# Fitting an antibody to the UPF0298 protein BLi01717/BL02989

How can an antibody cover hydrophobic side chains without leaving the charged and polar groups between them short of partners? This site on the UPF0298 protein BLi01717/BL02989 of Bacillus licheniformis poses that problem across helix, strand and loop.

Target sequence: MEIRRQGLIVWLHSLKQAKMLRKFGNVHYVSKRLKYVVVYCNMEDAERIIAKIRSYSFVKQVDLSYKPFLKMEFESKQDKAKEYDYKAGL

Starting antibody Fv: VH: QITLKESGPTLVKPTQTLTLTCTFSGFSLSTSGMAVSWIRQPPGKALEWLALIFGRFPNYNNPSLKSRLTVTKDTSKNQVVLTMTNMDPVDTATYYCARVNRRLYIDYWGQGTLVTVSS VL: DIQMTQSPSSLSTSVGDRVTITCRASQGINSWLAWYQQKPGKAPKLLIYEASSLQSGVASRFSGSGSGTDFTFTISSLQPEDVATYFCQQYLIFTYTFGQGTKLEIK

Predicted starting complex, target first:
Amino acid sequence: MEIRRQGLIVWLHSLKQAKMLRKFGNVHYVSKRLKYVVVYCNMEDAERIIAKIRSYSFVKQVDLSYKPFLKMEFESKQDKAKEYDYKAGL
Amino acid sequence: QITLKESGPTLVKPTQTLTLTCTFSGFSLSTSGMAVSWIRQPPGKALEWLALIFGRFPNYNNPSLKSRLTVTKDTSKNQVVLTMTNMDPVDTATYYCARVNRRLYIDYWGQGTLVTVSS
Amino acid sequence: DIQMTQSPSSLSTSVGDRVTITCRASQGINSWLAWYQQKPGKAPKLLIYEASSLQSGVASRFSGSGSGTDFTFTISSLQPEDVATYFCQQYLIFTYTFGQGTKLEIK
Repeated sequence: MEIRRQGLIVWLHSLKQAKMLRKFGNVHYVSKRLKYVVVYCNMEDAERIIAKIRSYSFVKQVDLSYKPFLKMEFESKQDKAKEYDYKAGL
Repeated sequence: QITLKESGPTLVKPTQTLTLTCTFSGFSLSTSGMAVSWIRQPPGKALEWLALIFGRFPNYNNPSLKSRLTVTKDTSKNQVVLTMTNMDPVDTATYYCARVNRRLYIDYWGQGTLVTVSS
Repeated sequence: DIQMTQSPSSLSTSVGDRVTITCRASQGINSWLAWYQQKPGKAPKLLIYEASSLQSGVASRFSGSGSGTDFTFTISSLQPEDVATYFCQQYLIFTYTFGQGTKLEIK
């Protein structure tokens, strides 16, 4: 059964608590310069996860990614938070 | 330019099924994060949210009406359809469709269509 | 469900006056609140999103503030064309809920 994933772009007021986002799904990108994190979560949980993330005071905004489906078959090293300048490869 | 327009019957009888179509332009539901919402307003009363329809995400219906509501979409035609069964005079309202952007707030509304439920 | 309670339910005031409307959420919604203007027989129009951000094309006399549970909408100097019903809406969760509205009139 293919698991459908939703990408979330989480914009932050502060990076201090960014690691908390790891519990919601796979962190693909971290931009320290622009203060955002890209998280992929299971589509089934997305409503609950989006609401929880948006309830945090350190969260500035959550955007739904233009690429809502991603098959996660590549290396687990891409789970690690890395500093990238996120571009809409959307 | 973003526009939405509601179409369908303006008069239905009690127990009948209402079918309304929202036709929109200037955006596409095939773009991730875009959605259309159905909202109604009984005359002189508060707005009530009915449904949220994404292109690539599950639809969400108001729980208080969940057994009566079905929403469908045709992304190639830029249309979403609301079906509401077992209509009652209390369901008399202006029905709106509206765009929800990827940040989840409503930014554009259709003009609305008044649906009267009476015998 | 997140209940939204507005105050006052109606308000009558003079052109040029400062207007203040409040909205309270039954639980914390961070800043995920919008304000709408609805003129008689018309669809709502978005004025404010994210509690305090002014929508493009909206007059600067409209403003919003607050976070958490308590929110305020202000018209700095009432104009005749501002006669309408104003209401808030939370969008923290997908089950959107609206305040009951505040009917604003000119005396």

All structures and outcomes here are computed rather than measured, so read each effect on binding as a prediction. Antibody residues are marked heavy or light, and all others belong to the target. Numbering runs sequentially along each chain. Each mutant is compared with the parent sequence, meaning the best design so far.

## 1. Light F94N

Is the light F94N mutant predicted to improve on the parent sequence?

Prediction: No, it is a large step backward. Light Phe94 in CDR-L3 rests against Glu47, whereas the asparagine mutant has no reliably modeled placement on the target. The ring may provide packing that a small amide cannot replace.

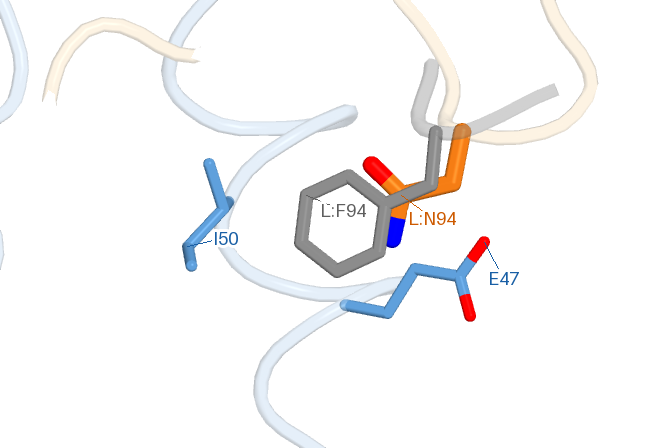
Light F94N near target Glu47 and Ile50, with the old side chain gray, the new one orange and target residues blue. Each close-up shows one of several predicted models, with close polar atoms joined by dashes; the description keeps to bonds found in a majority of the models.

## 2. Heavy R56L

Which is expected to bind more tightly, heavy R56L or the parent sequence?

Prediction: Neither; they look equivalent. Heavy Arg56 in CDR-H2 lies against Pro68, while leucine only grazes Arg4 and Met43. Elsewhere, a new salt bridge between heavy Arg99 and Glu83 may help offset lost packing on Tyr66.

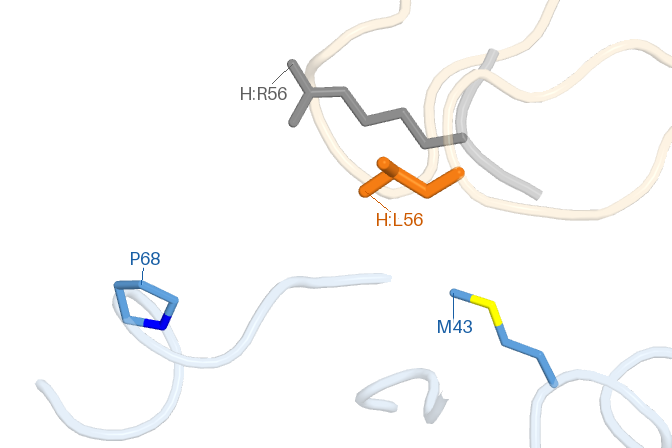
Heavy R56L near target Met43 and Pro68.

## 3. Heavy R103Q

Could heavy R103Q boost predicted affinity?

Prediction: No, binding likely stays level. Glutamine at this CDR-H3 position keeps the contact with Gln61 and replaces the salt bridge to Asp63 with a hydrogen bond. The positive charge therefore seems dispensable.

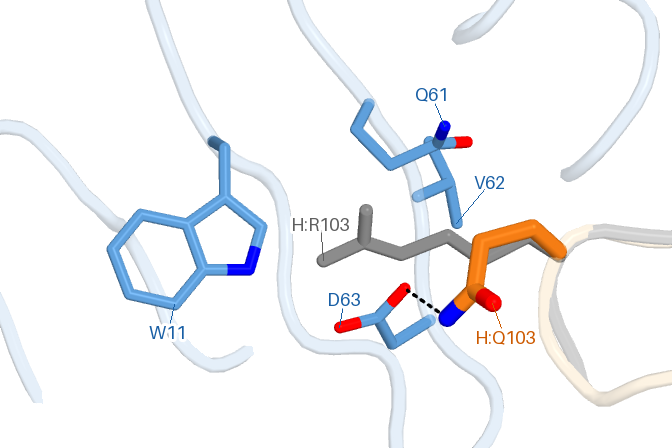
Heavy R103Q near target Gln61, Val62 and Asp63.

## 4. Light S31K

Is light S31K predicted to be an improvement on the parent sequence?

Prediction: Yes, an improvement. Light Ser31 in CDR-L1 has no stable contact with the target, but lysine hydrogen-bonds to the backbone of Lys60. Its length probably brings the amino group within reach of the carbonyl. Light Leu92 also gains a backbone hydrogen bond to Arg54. The change joins the parent sequence.

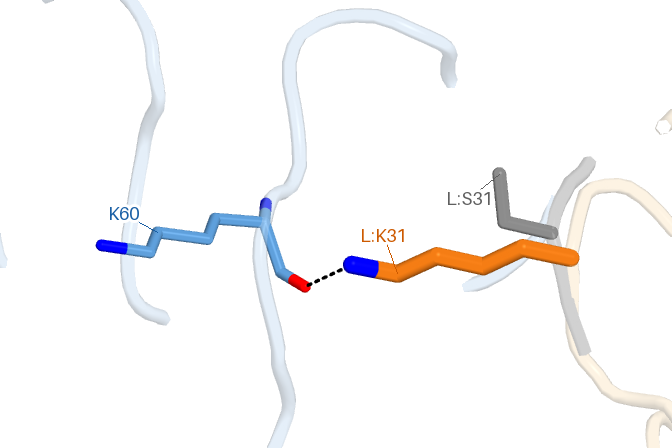
Light S31K near target Lys60.

## 5. Light I93T

Compare light I93T with the parent sequence: which is predicted to bind more tightly?

Prediction: Neither has a clear edge. Isoleucine and threonine both just brush Ala51, so this CDR-L3 side chain is probably too peripheral for its polarity to matter much.

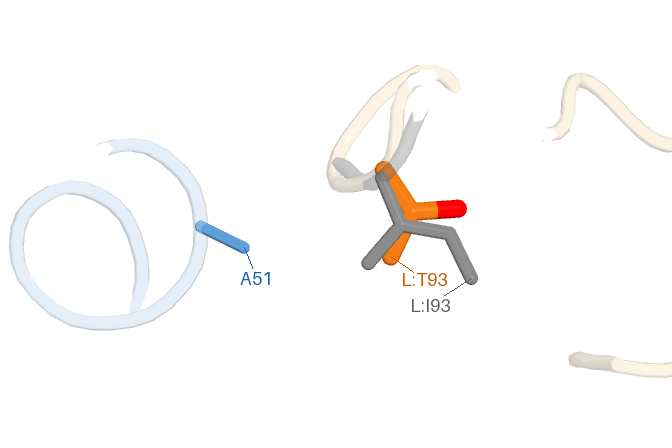
Light I93T near target Ala51.

## 6. Heavy R56N

Could heavy R56N strengthen modeled binding?

Prediction: No, it likely stays level. In the current parent sequence, heavy Arg56 leans on Met43 and Pro68. The shorter asparagine only skims these residues, Arg4 and Gln6. Either the arginine contributes little or new contacts elsewhere compensate.

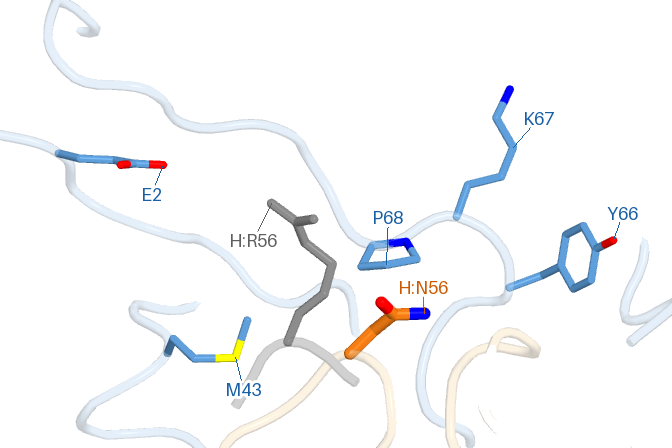
Heavy R56N near target Met43, Tyr66 and Pro68.

## 7. Light L92I

Is light L92I expected to improve on the parent sequence?

Prediction: No, it is roughly equal. Light Leu92 in CDR-L3 touches Ala51, Arg54 and Ser55 on the helix, and its backbone hydrogen-bonds to Arg54. Isoleucine, which branches nearer the backbone, keeps only the Ser55 contact. The contacts do not explain why these losses cost so little.

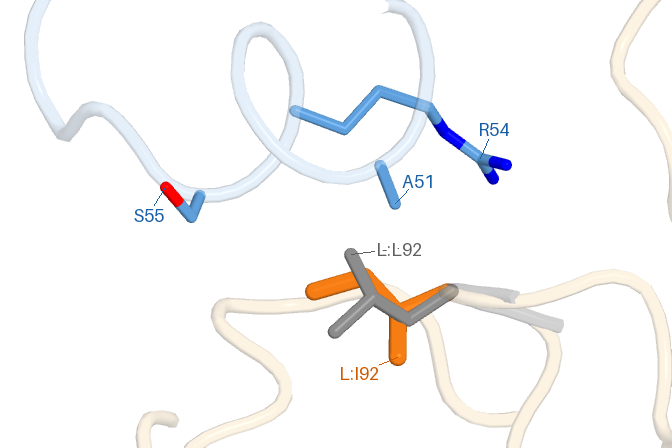
Light L92I near target Ala51, Arg54 and Ser55.

## 8. Heavy L29S

Which has the higher predicted affinity, heavy L29S or the parent sequence?

Prediction: Neither; they look alike. This CDR-H1 position makes no lasting target contact with either side chain. Nearby, heavy Thr31 and heavy Ser32 gain backbone hydrogen bonds to Leu90, the last residue of the target sequence, without evident benefit.

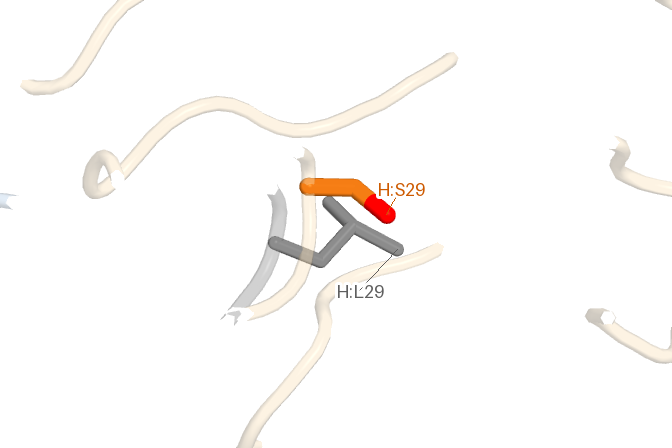
Heavy L29S, with no target residue close enough to draw.

## 9. Light Y91D

Could light Y91D raise predicted affinity?

Prediction: No, it likely reduces binding. Light Tyr91 in CDR-L3 lies against Arg54 and hydrogen-bonds to it through the backbone. With aspartate, the antibody docks differently and the new carboxylate forms a salt bridge with Lys67. The ring probably helps maintain the original arrangement around Arg54, which an opposite charge does not preserve.

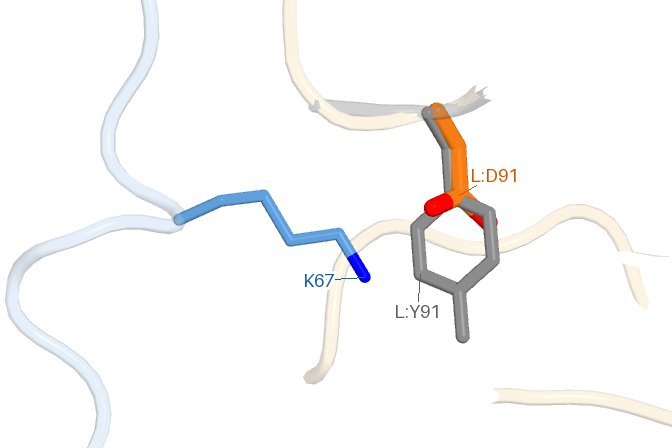
Light Y91D near target Lys67, with the old binder overlaid on the new pose.

## 10. Heavy R103Y

Is heavy R103Y predicted to outperform the parent sequence?

Prediction: Yes, it is an improvement. Tyrosine keeps the packing against Gln61 and Asp63 and trades the Asp63 salt bridge for a hydrogen bond. Heavy Ser32 gains hydrogen bonds to Gln6 and the Leu64 backbone, and heavy Phe57 reaches Ile50. A stiffer side chain with a polar tip may help seat the neighboring loops. The change is carried forward.

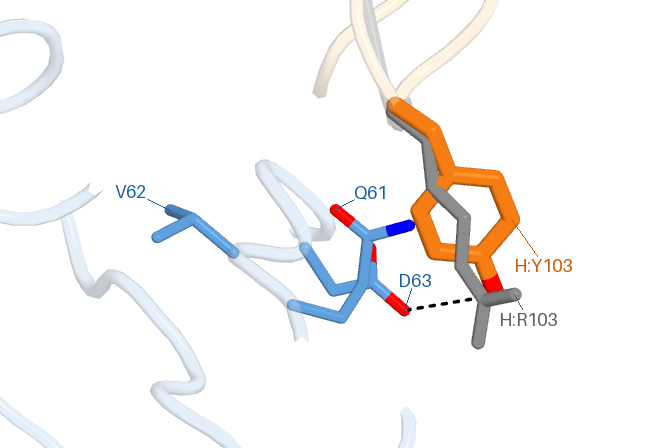
Heavy R103Y near target Gln61, Val62 and Asp63.

## 11. Heavy R56E

Between heavy R56E and the parent sequence, which is expected to bind more tightly?

Prediction: Neither; they appear equivalent. Heavy Arg56 now rests on Tyr66. Glutamate keeps that contact, adds a hydrogen bond to it and touches Lys67, while hydrogen bonds to Gln6 and Asp63 disappear elsewhere. Even reversing the charge seems only to exchange contacts.

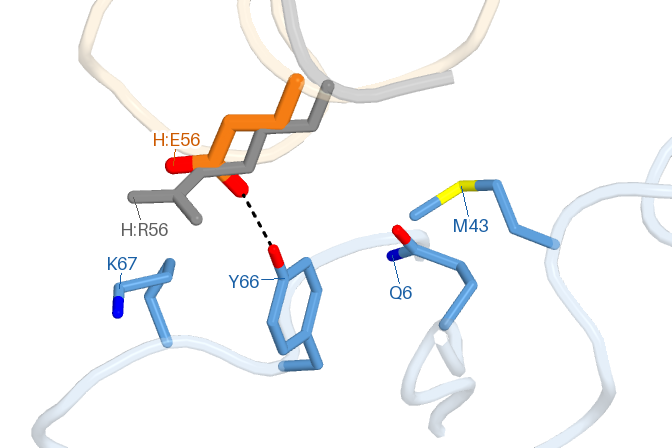
Heavy R56E near target Tyr66 and Lys67.

## 12. Heavy L104F

Could heavy L104F boost modeled affinity?

Prediction: Yes, it likely boosts binding. Heavy Leu104 in CDR-H3 touches Arg54 and Leu64, and phenylalanine keeps both while adding Ile50. Heavy Phe57 meanwhile trades Ile50 for Met43. The larger ring probably fills the hydrophobic space between helix and strand more fully. The change enters the parent sequence.

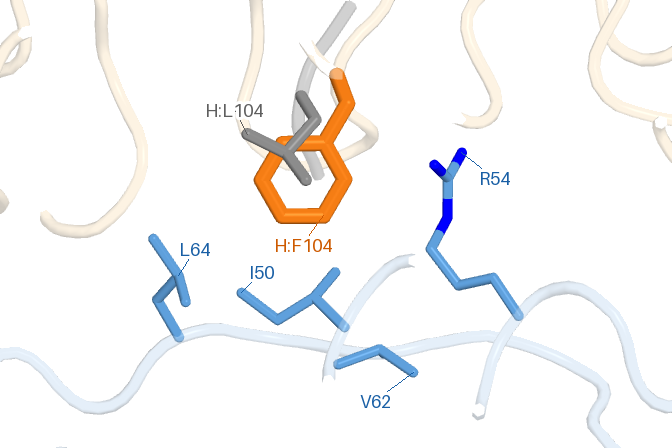
Heavy L104F near target Ile50, Arg54, Val62 and Leu64.

## 13. Light W32E

Is light W32E a predicted improvement on the parent sequence?

Prediction: No, it is far worse. Light Trp32 in CDR-L1 spans Arg54 and Gln61 and hydrogen-bonds to the Arg54 backbone. With glutamate, the antibody's placement becomes uncertain. A carboxylate offers neither the indole's broad face nor its hydrogen-bond donor, which plausibly explains the loss.

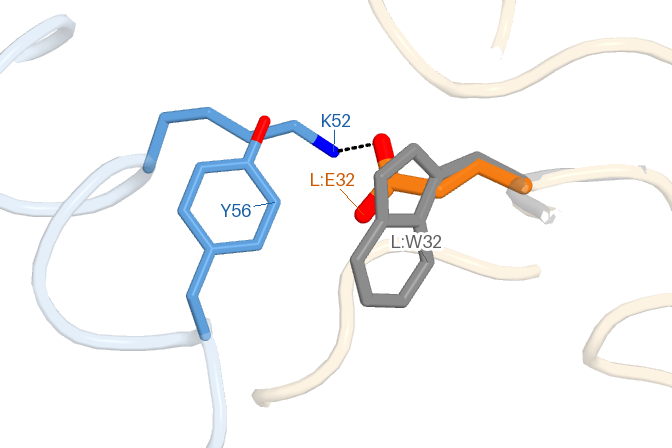
Light W32E with target Lys52 and Tyr56, the old binder overlaid on the new pose.

## 14. Heavy R56L

Compare heavy R56L with the updated parent sequence: which is predicted to bind more tightly?

Prediction: Again neither. Leucine preserves the arginine's contact with Tyr66 and adds a hydrogen bond to it through the backbone, an interaction that needs no particular side chain. Heavy Phe57 also gains contacts with Ile50 and Tyr66, to no clear advantage.

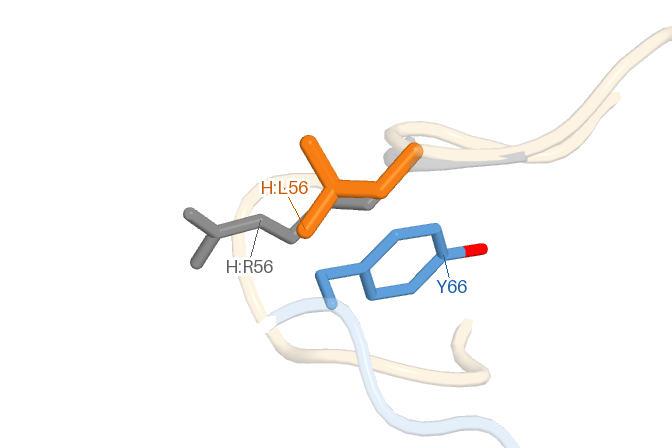
Heavy R56L near target Tyr66.

## 15. Heavy Y103N

Could heavy Y103N tighten predicted binding?

Prediction: No, it likely holds level. Asparagine keeps the tyrosine's contact with Gln61 and gains a backbone hydrogen bond to Arg54, although light Trp32 and light Glu50 lose their Gln61 contacts. With heavy Phe104 present, a ring at heavy position 103 appears optional. The parent sequence keeps tyrosine.

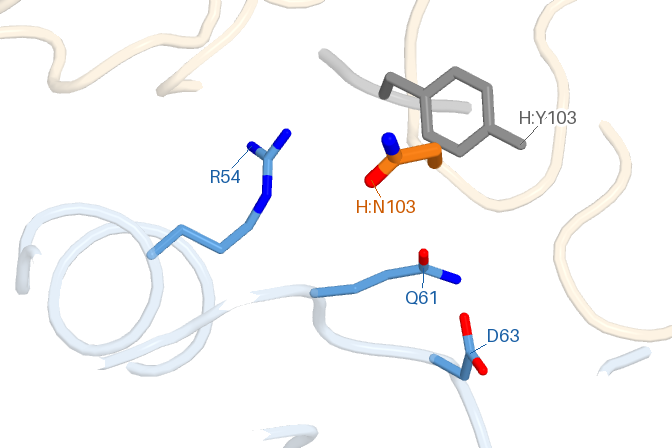
Heavy Y103N near target Arg54, Gln61 and Asp63.

## 16. Heavy F57Y

Is heavy F57Y expected to be an improvement on the parent sequence?

Prediction: No, a step backward. Heavy Phe57 in CDR-H2 nestles among Gln6, Met43, Ala46 and Leu64. Tyrosine adds hydrogen bonds to Gln6 and Tyr66 but loses Ala46, and heavy Arg56 ends up near the similarly charged Arg4. That repulsion, or the cost of fitting a hydroxyl into a largely nonpolar patch, may outweigh the new bonds.

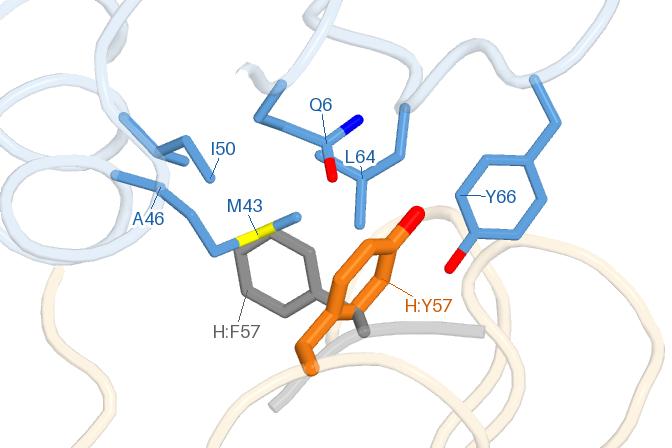
Heavy F57Y near target Gln6, Met43, Ala46, Leu64 and Tyr66.

## 17. Heavy R56A

Which is modeled to bind more tightly, heavy R56A or the parent sequence?

Prediction: Neither; they look equivalent. Alanine touches Tyr66 as arginine does and adds a backbone hydrogen bond to it, suggesting that most of the long side chain is unnecessary.

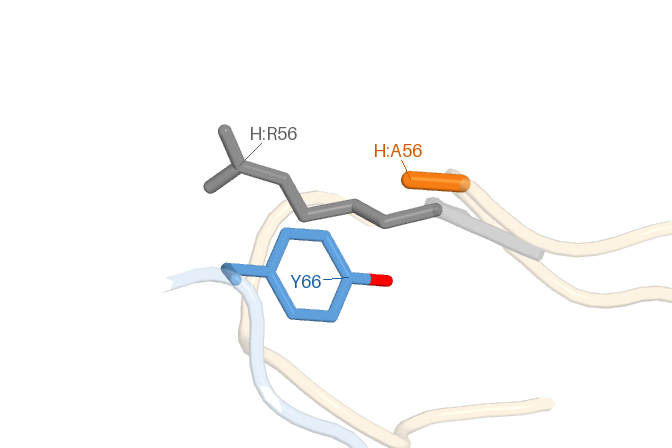
Heavy R56A near target Tyr66.

## What this target wants from a binder

The best design carries light S31K, heavy R103Y and heavy L104F, and is predicted to be far better than the starting antibody.

Final sequence: VH: QITLKESGPTLVKPTQTLTLTCTFSGFSLSTSGMAVSWIRQPPGKALEWLALIFGRFPNYNNPSLKSRLTVTKDTSKNQVVLTMTNMDPVDTATYYCARVNRYFYIDYWGQGTLVTVSS VL: DIQMTQSPSSLSTSVGDRVTITCRASQGINKWLAWYQQKPGKAPKLLIYEASSLQSGVASRFSGSGSGTDFTFTISSLQPEDVATYFCQQYLIFTYTFGQGTKLEIK

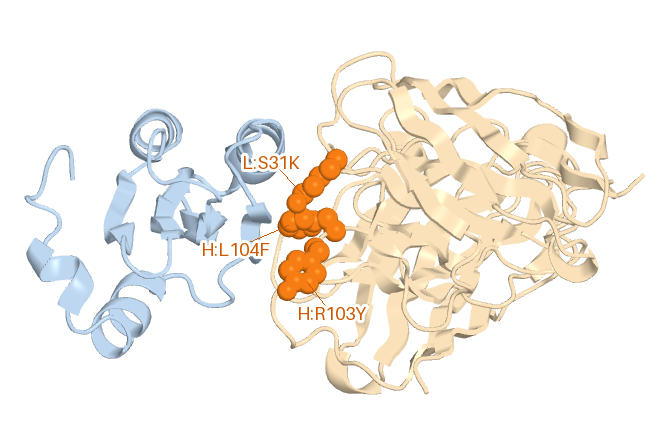
The final complex, with the target pale blue, the binder pale orange and side chains that differ from the start as orange spheres.

The predictions favor aromatic side chains around Arg54 and along its helix: tryptophan at light 32, tyrosine at light 91, phenylalanine at heavy 104 to reach Ile50 and Leu64, and phenylalanine at light 94 against Glu47. At heavy 57, they favor a ring without a hydroxyl for the patch formed by Met43, Ala46 and Leu64.

Along the strand, they favor a long hydrogen-bond donor at light 31 to reach the Lys60 backbone. Heavy 103 needs no positive charge: tyrosine outperforms arginine, and asparagine matches tyrosine in the final background. Heavy 56 tolerates every replacement tried, and the single changes at heavy 29, light 92 and light 93 make little difference.

The predictions disfavor small polar or acidic replacements for the light-chain rings. They also caution against judging a change by a new hydrogen bond or salt bridge alone, since either can come with the loss of useful packing.